An aspartate on a helix of RelE, a bacterial addiction module toxin, sits at the centre of the site considered here, with a tyrosine and a histidine on the following turns. The binder is a nanobody. Nothing was measured in a laboratory: all structures and outcomes are computed predictions.

Target sequence: MMKTMKKLVWIGDALKQLKQFPEEIKDSIGYALHQVQEGKVPRNAKPLKGLRPAVMEIVSDYDTNTYRTVYTVKIAEVVYVLHCFQKKSKRGIKTPKQEVELIKQRLREAEILSQNKR

Starting nanobody: QVQLVESGGGLVQAGGSLRLSCAASGLTSSISMTAWFRRAPGKEREFVAAIFRASGLTYYADSVKGRFTISRDHAKNTVSLQMNSLRPEDTAVYYCAAIANHFGTVGSRPEDYDYWGQGTRVTVSA

Predicted structure:
């Protein structure tokens, strides 16, 4: 283990999506994910409502848009980044249903990947 | 392609200060993060500090927090490291390094960095 940091693993197209965010948002998410790799909880992270407490989201605002990065906290020594998306929808407080279903699917993928490791 | 050139190293007494500069040239708009690493005699390179190009967010190794300040100057494409309250343990060759991508692996490992300068020597005498 290098510097006691958790490994960072990107599920599906999460990394591709992150690459398309504004630079300021990518900086903020990168810093937050580094803190997660150190075992910390970023100030702009919170449990994702309606899912297990082991799934967190980083909430980043830029201009008039909100960006979410969803990651796991308690699967071995790995941080799985499940989904990165821009919330274009109105209500601000709820993650759209389609995003939630994708997160659930990718959480299952992360759990399977972790079981294939020691 | 990016080139990095460090300057500002030298000999200083313990308790003193130095300011290092890293000048970037080439495709500098591709840089997402710039960092300082150091290598003490007989040791491996260790992370010192980093700054994100767009946001200006900073990150420091615990051993230098409160003593070192990393900063940037967009107009001159430079990143600086102000080193205060220097100790003999800070003696090292200091390297500027840069990342051209944001993959959440930034920070403390030399292998995460795409571009490196040649280094500038800092010697802190007792």
């Amino acid at each position: 283990m290098m510097k006691t940091m958790k490994k960072l693993v990107w599920i599906g197209d999460a990394l591709k999506q992150l690459k398309q965010f504004p630079e300021e948002i990518k900086d903020s998410i990168g810093y937050a994910l580094h803190q997660v790799q150190e075992g910390k909880v970023p100030r702009n992270a919170k449990p994702l409502k309606g899912l297990r407490p082991a799934v967190m989201e980083i909430v980043s605002d830029y201009d008039t848009n909100t960006y979410r990065t969803v990651y796991t906290v308690k699967i071995a020594e790995v941080v799985y980044v499940l989904h990165c998306f821009q919330k274009k929808s109105k209500r601000g407080i709820k993650t759209p249903k389609q995003e939630v279903e994708l997160i659930k699917q990718r959480l299952r993928e992360a759990e399977i990947l972790s079981q294939n490791k020691r | 392609q990016v080139q990095l050139v460090e300057s500002g190293g030298g000999l200083v007494q313990a308790g003193g200060s130095l300011r290092l500069s890293c000048a970037a040239s080439g495709l500098t708009s591709s840089i997402s993060m710039t960092a300082w690493f150091r290598r003490a005699p007989g040791k491996e390179r260790e992370f010192v500090a980093a700054i994100f190009r767009a946001s200006g967010l900073t990150y420091y190794a615990d051993s230098v927090k409160g003593r070192f300040t990393i900063s940037r100057d967009h107009a001159k494409n430079t990143v600086s490291l102000q080193m205060n309250s220097l100790r003999p343990e800070d003696t090292a060759v200091y390297y500027c390094a840069a990342i051209a991508n944001h993959f959440g692996t930034v920070g403390s490992r030399p292998e995460d960095y795409d571009y490196w300068g040649q280094g500038t020597r800092v010697t802190v005498s007792a």

Numbering is sequential along each chain, with no antibody scheme. Initially, the binder's CDR2 loop lies against target Glu23, Asp27, Tyr31, His34 and Glu38, while CDR3 reaches target Leu15 and His34. The start is the running best until a variant beats it.

## Variant 1

Q: Binder Ser108, in CDR3, grazes target Met5. Which way does Ser108 to Gly shift affinity?

A: Downward; predicted affinity drops. No reliable pose emerges, but glycine removes the side chain and may loosen the loop.

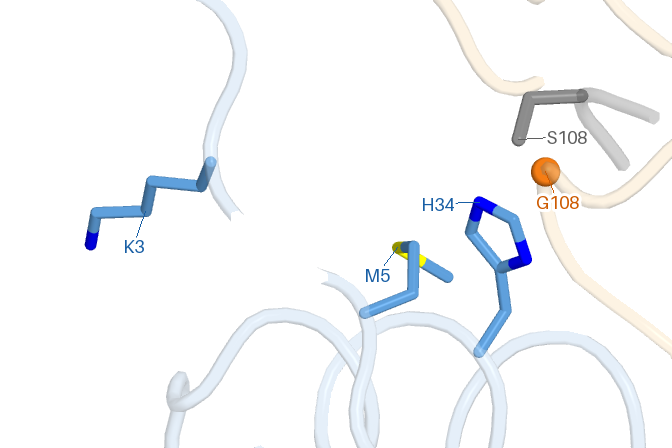
Ser108 to Gly, with the old side chain gray, the new residue orange, and target Lys3, Met5 and His34 blue. Only one of the repeated predictions is pictured each time, with dashes for its possible hydrogen bonds; a bond that most other predictions lack is treated as absent in the text.

## Variant 2

Q: Binder Ser55, in CDR2, rests against target Asp27 and hydrogen-bonds to it through both backbone and side chain. How does Ser55 to Lys affect recognition?

A: Predicted recognition suffers, and the binder's placement is uncertain. Although lysine complements the aspartate's charge, it is probably too long to replace serine's close hydrogen bond.

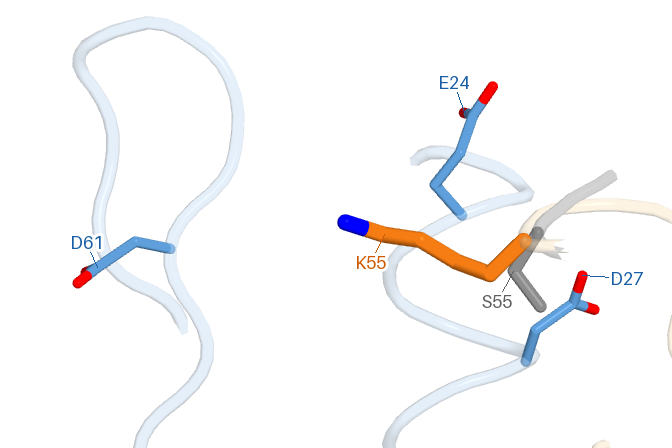
Ser55 to Lys, laid onto the earlier pose, with target Glu24, Asp27 and Asp61.

## Variant 3

Q: Binder Arg53 brushes target Asp27, binder Val106 makes a backbone hydrogen bond to target His34, and binder Ser108 grazes target Met5. Do Arg53 to Tyr, Val106 to Arg and Ser108 to Tyr make a weaker binder?

A: Yes, it is predicted to be weaker, with no dependable pose. Bulkier CDR3 side chains may crowd the interface, though no single substitution can be blamed.

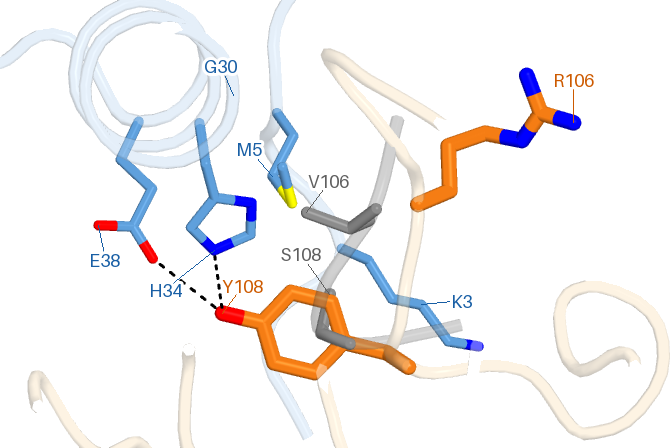
Ser108 to Tyr and Val106 to Arg, with target Met5, His34 and Glu38.

## Variant 4

Q: Binder Ala54, in CDR2, lies against target Glu23 and makes a backbone hydrogen bond to target Asp27. In which direction does Ala54 to Asp move affinity?

A: Downward; affinity is expected to fall. The new contacts are uncertain, but a carboxylate would plausibly be repelled by these two acidic neighbours.

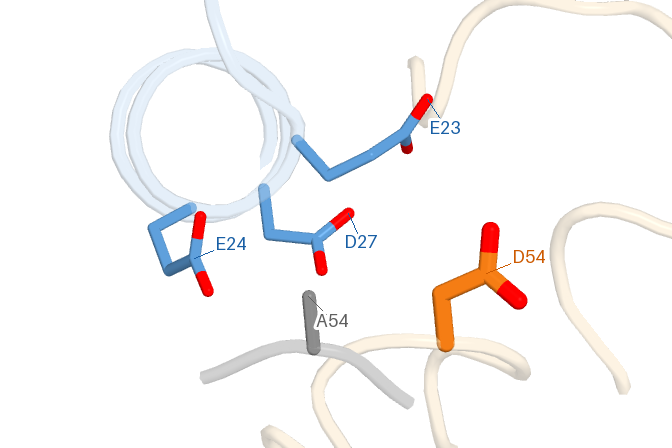
Ala54 to Asp, with target Glu23, Glu24 and Asp27.

## Variant 5

Q: At the same position beside target Glu23 and Asp27, what does Ala54 to Ser do to recognition?

A: Modelled recognition suffers, and no clear pose results. Even an uncharged hydroxyl is disfavored, suggesting that this spot prefers a small nonpolar group.

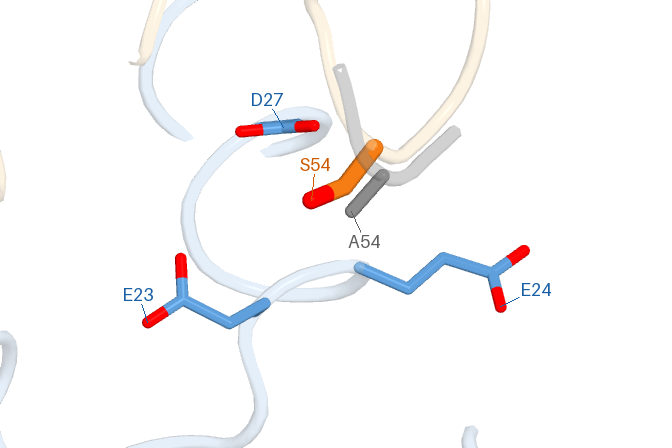
Ala54 to Ser, with target Glu23, Glu24 and Asp27.

## Variant 6

Q: Binder Ser32, in CDR1, skims target Asp27; binder Phe52 covers target Asp27 and Tyr31; binder Phe103 meets target Leu15. Do Ser32 to Asn, Phe52 to Val and Phe103 to Arg weaken binding?

A: Yes, predicted binding weakens, and the binder cannot be placed reliably. Losing two aromatic contacts is a plausible cause, but the three effects cannot be separated.

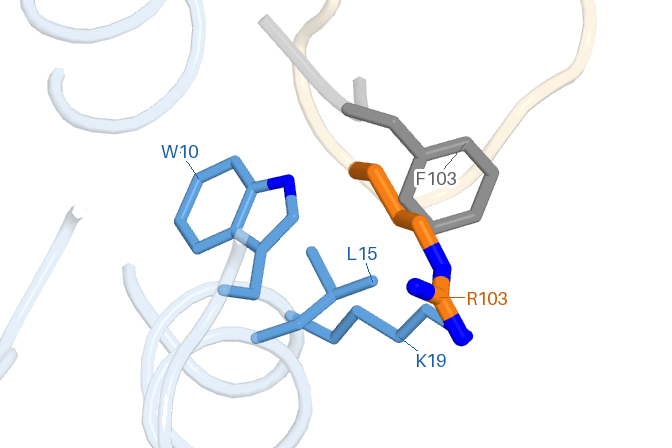
Phe103 to Arg, laid onto the earlier pose, with target Trp10, Leu15 and Lys19.

## Variant 7

Q: Binder Leu57, in CDR2, leans on target Tyr31. Which way does Leu57 to Val shift affinity?

A: Downward; computed affinity drops. There is no trustworthy pose to inspect, but the shorter, beta-branched valine may fit the tyrosine ring less well.

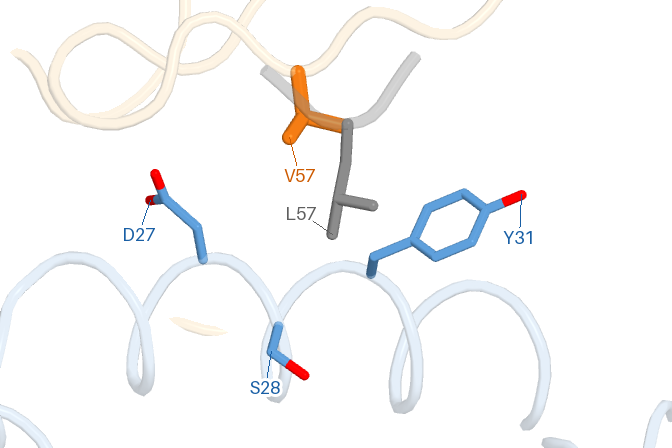
Leu57 to Val, with target Asp27, Ser28 and Tyr31.

## Variant 8

Q: Binder Ser108 has only its glancing contact with target Met5. How does Ser108 to Thr affect recognition?

A: Predicted recognition improves, and this becomes the running best. Thr108 lightly touches target His34. Its extra methyl group may add packing or steady the loop, though so faint a contact explains little.

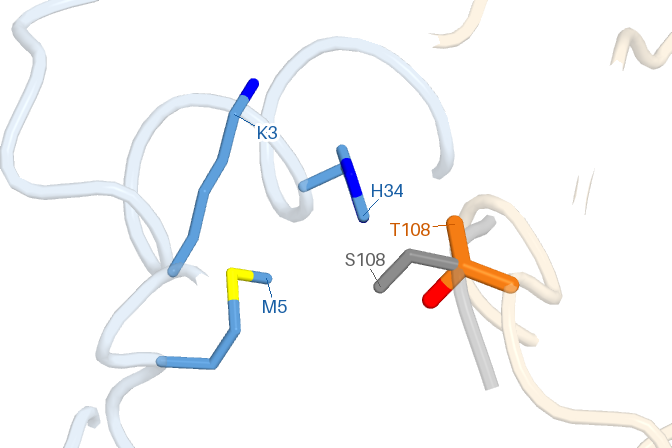
Ser108 to Thr, with target Lys3, Met5 and His34.

## Variant 9

Q: Binder Leu57 still rests on target Tyr31. Does Leu57 to Tyr make a weaker binder?

A: Yes, weaker in the prediction. Tyr57 reaches target Asp27 and Ser28 as well as Tyr31, so the extent of contact does not explain the loss. Since valine also fares worse, leucine's particular shape seems to matter.

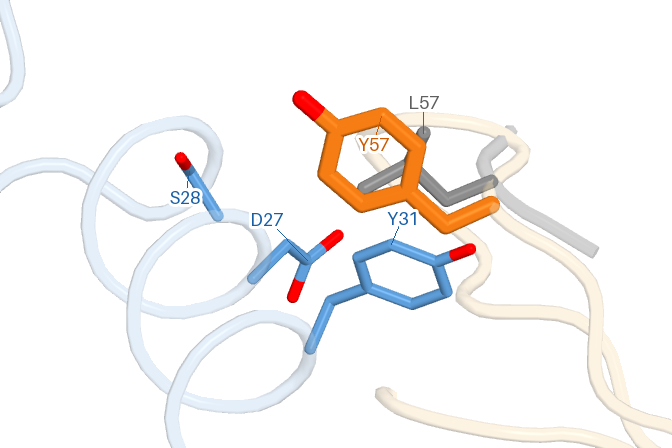
Leu57 to Tyr, with target Asp27, Ser28 and Tyr31.

## Variant 10

Q: Binder Phe103, in CDR3, sits against target Leu15. In which direction does Phe103 to Trp move affinity?

A: Neither; predicted affinity is about the same, so Phe103 stays. Trp103 contacts target Trp10, Leu15, Leu18, Lys26 and Gly30, and hydrogen-bonds to the Lys26 backbone. The cost of accommodating the larger ring may offset these gains.

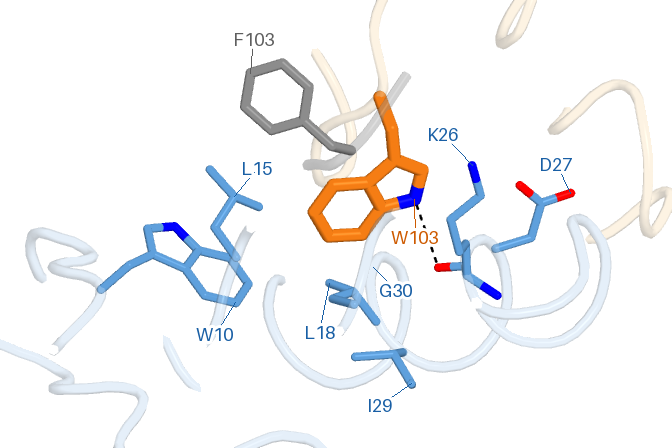
Phe103 to Trp, with target Trp10, Leu15, Leu18, Lys26 and Gly30.

## Variant 11

Q: With binder Phe103 again beside target Leu15, what does Phe103 to Tyr do to recognition?

A: Predicted recognition suffers greatly, and the pose becomes uncertain. The added hydroxyl may land among hydrophobic side chains without a hydrogen-bond partner.

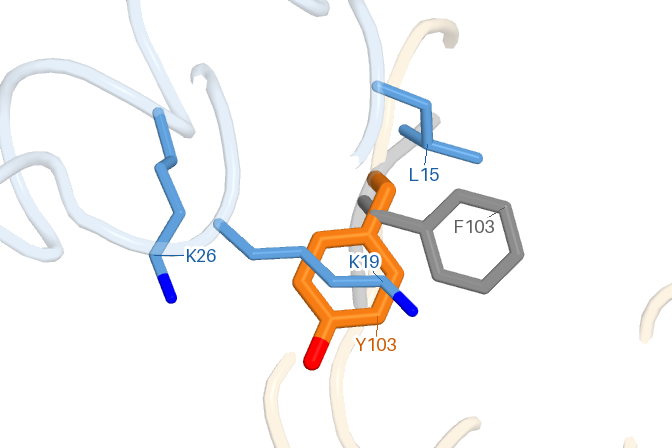
Phe103 to Tyr, with target Leu15, Lys19 and Lys26.

## Variant 12

Q: Does Phe103 to Leu, which replaces the binder's ring at target Leu15 with an aliphatic chain, weaken binding?

A: No, predicted binding is stronger, and Leu103 joins Thr108 in the running best. Leu103 only brushes target Trp10 and Leu15, but other contacts shift. Binder Phe52 gains target Gly30, and binder His102 gains target Lys26. Binder Thr105 trades packing against target Gly30, Leu33 and His34 for Leu8. A smaller nonpolar residue may let the loops settle more favorably.

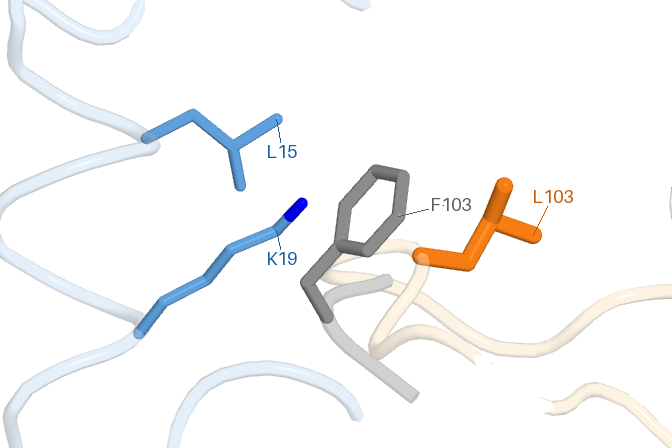
Phe103 to Leu, with target Leu15 and Lys19.

## Variant 13

Q: Binder Arg53, Asn101 and Thr108 lightly touch target Asp27, Lys19 and His34, respectively. Which way do Arg53 to Glu, Asn101 to Asp and Thr108 to Ile shift affinity?

A: Upward; predicted affinity rises, and all three enter the running best. Asp101 forms a salt bridge with target Lys19, Ile108 packs against target His34, and Glu53 remains marginal to target Asp27. Charge pairing and added nonpolar contact could both help, but this variant cannot apportion the credit.

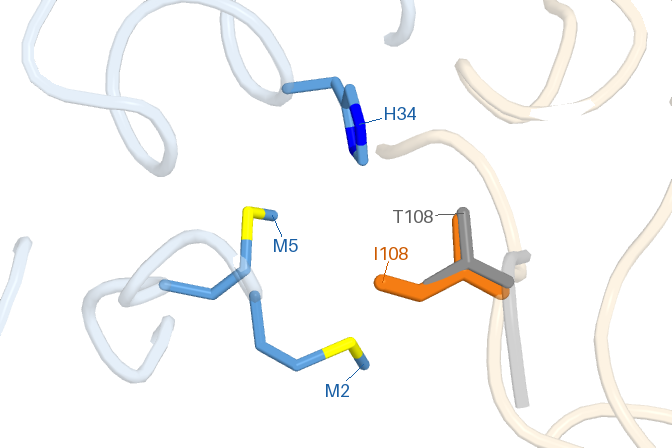
Thr108 to Ile, with target Met2, Met5 and His34.

## Variant 14

Q: Binder Phe52 covers target Asp27, Gly30 and Tyr31, and binder Tyr59 hydrogen-bonds to target His34 and Glu38. Binder Gly104 skims a hydrophobic patch including target Leu8, Trp10 and Leu33. How do Phe52 to Leu, Tyr59 to Pro and Gly104 to Ala affect recognition?

A: Modelled recognition suffers greatly, and the binder adopts a different pose. Leu52 and Pro59 meet target Leu113, while Ala104 touches target Val9 and pairs backbones with target Trp10. Lost CDR2 contacts or crowding at position 104 could each disrupt the earlier fit.

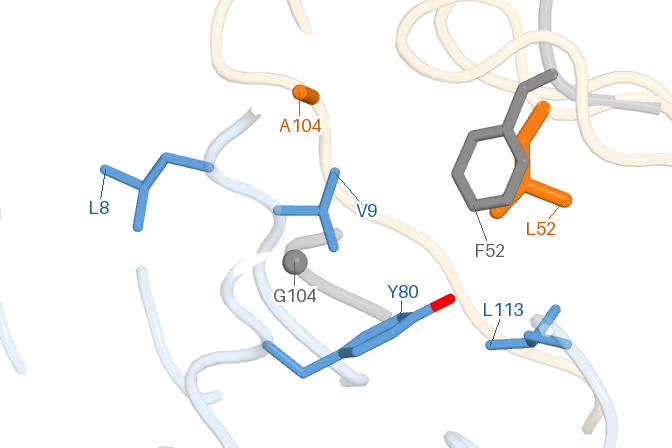
Gly104 to Ala and Phe52 to Leu, with the old binder laid onto the new pose beside target Leu8, Val9, Tyr80 and Leu113.

## Variant 15

Q: Binder Phe52 lies on target Asp27, Gly30 and Tyr31, and binder Leu103 brushes target Trp10 and Leu15. Binder Thr105 contacts target Leu8 and hydrogen-bonds to target Gln37. Do Phe52 to Leu, Leu103 to Thr and Thr105 to Ser weaken binding?

A: Yes, predicted binding is far weaker, with no convincing pose. Each substitution removes nonpolar surface, which may explain the loss, but their separate effects are unknown.

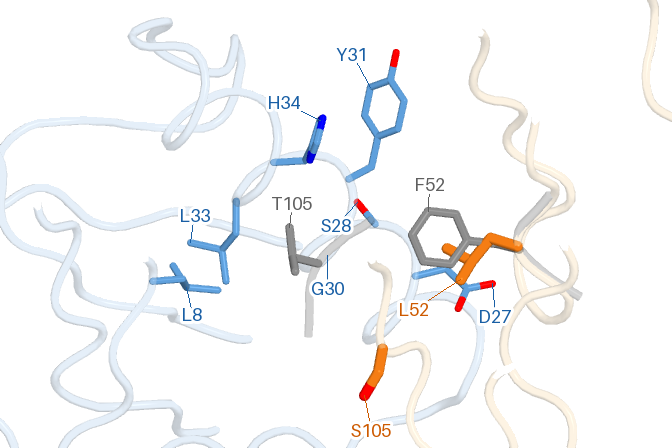
Thr105 to Ser and Phe52 to Leu, laid onto the earlier pose, with target Leu8, Asp27, Gly30 and Tyr31.

## Variant 16

Q: Binder Ile108 rests against target His34. In which direction does Ile108 to Thr move affinity?

A: Downward; predicted affinity drops, so Ile108 stays. Threonine only grazes target His34. This isolates one substitution from variant 13 and indicates that isoleucine contributes in its own right, probably through fuller contact with the histidine ring.

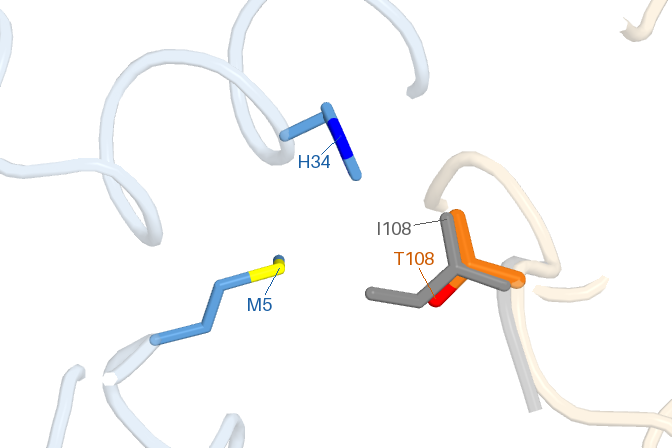
Ile108 to Thr, with target Met5 and His34.

## What the target wants

The best design overall is variant 13, predicted to bind far better than the start, with moderate confidence in its modelled interface. It carries Arg53 to Glu, Asn101 to Asp, Phe103 to Leu and Ser108 to Ile.

Final sequence: QVQLVESGGGLVQAGGSLRLSCAASGLTSSISMTAWFRRAPGKEREFVAAIFEASGLTYYADSVKGRFTISRDHAKNTVSLQMNSLRPEDTAVYYCAAIADHLGTVGIRPEDYDYWGQGTRVTVSA

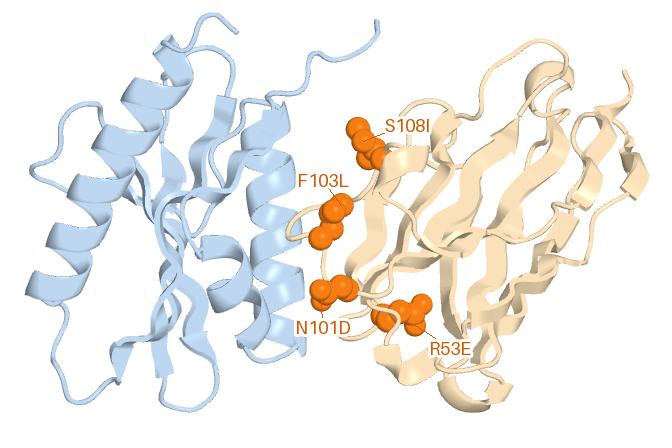
The whole final complex, with the target pale blue, the binder pale orange, and side chains that differ from the start as orange spheres.

In CDR2, the predictions favor small residues against target Glu23 and Asp27: nonpolar Ala54 and hydrogen-bonding Ser55. Binder Leu57 suits target Tyr31. The binder's aromatic Phe52 and Tyr59 extend coverage along that helix to target Glu38, although neither is varied alone.

In CDR3, the predictions favor aliphatic side chains, with Leu103 near target Trp10 and Leu15, and Ile108 on target His34. Binder Asp101 pairs with target Lys19, though its benefit, like that of Glu53, is not isolated. Further modelled contacts join binder His102 to target Lys26 and Asp27, binder Thr105 to target Leu8 and Gln37, binder Val106 to target His34, and the binder's framework Asp62 to target Lys3.

The predictions argue against aspartate or serine at binder position 54, lysine at 55, valine or tyrosine at 57, glycine at 108, and especially tyrosine at 103. Larger rings at 57 and 103 touch more of the target without improving predicted binding, so fit appears to matter more there than size.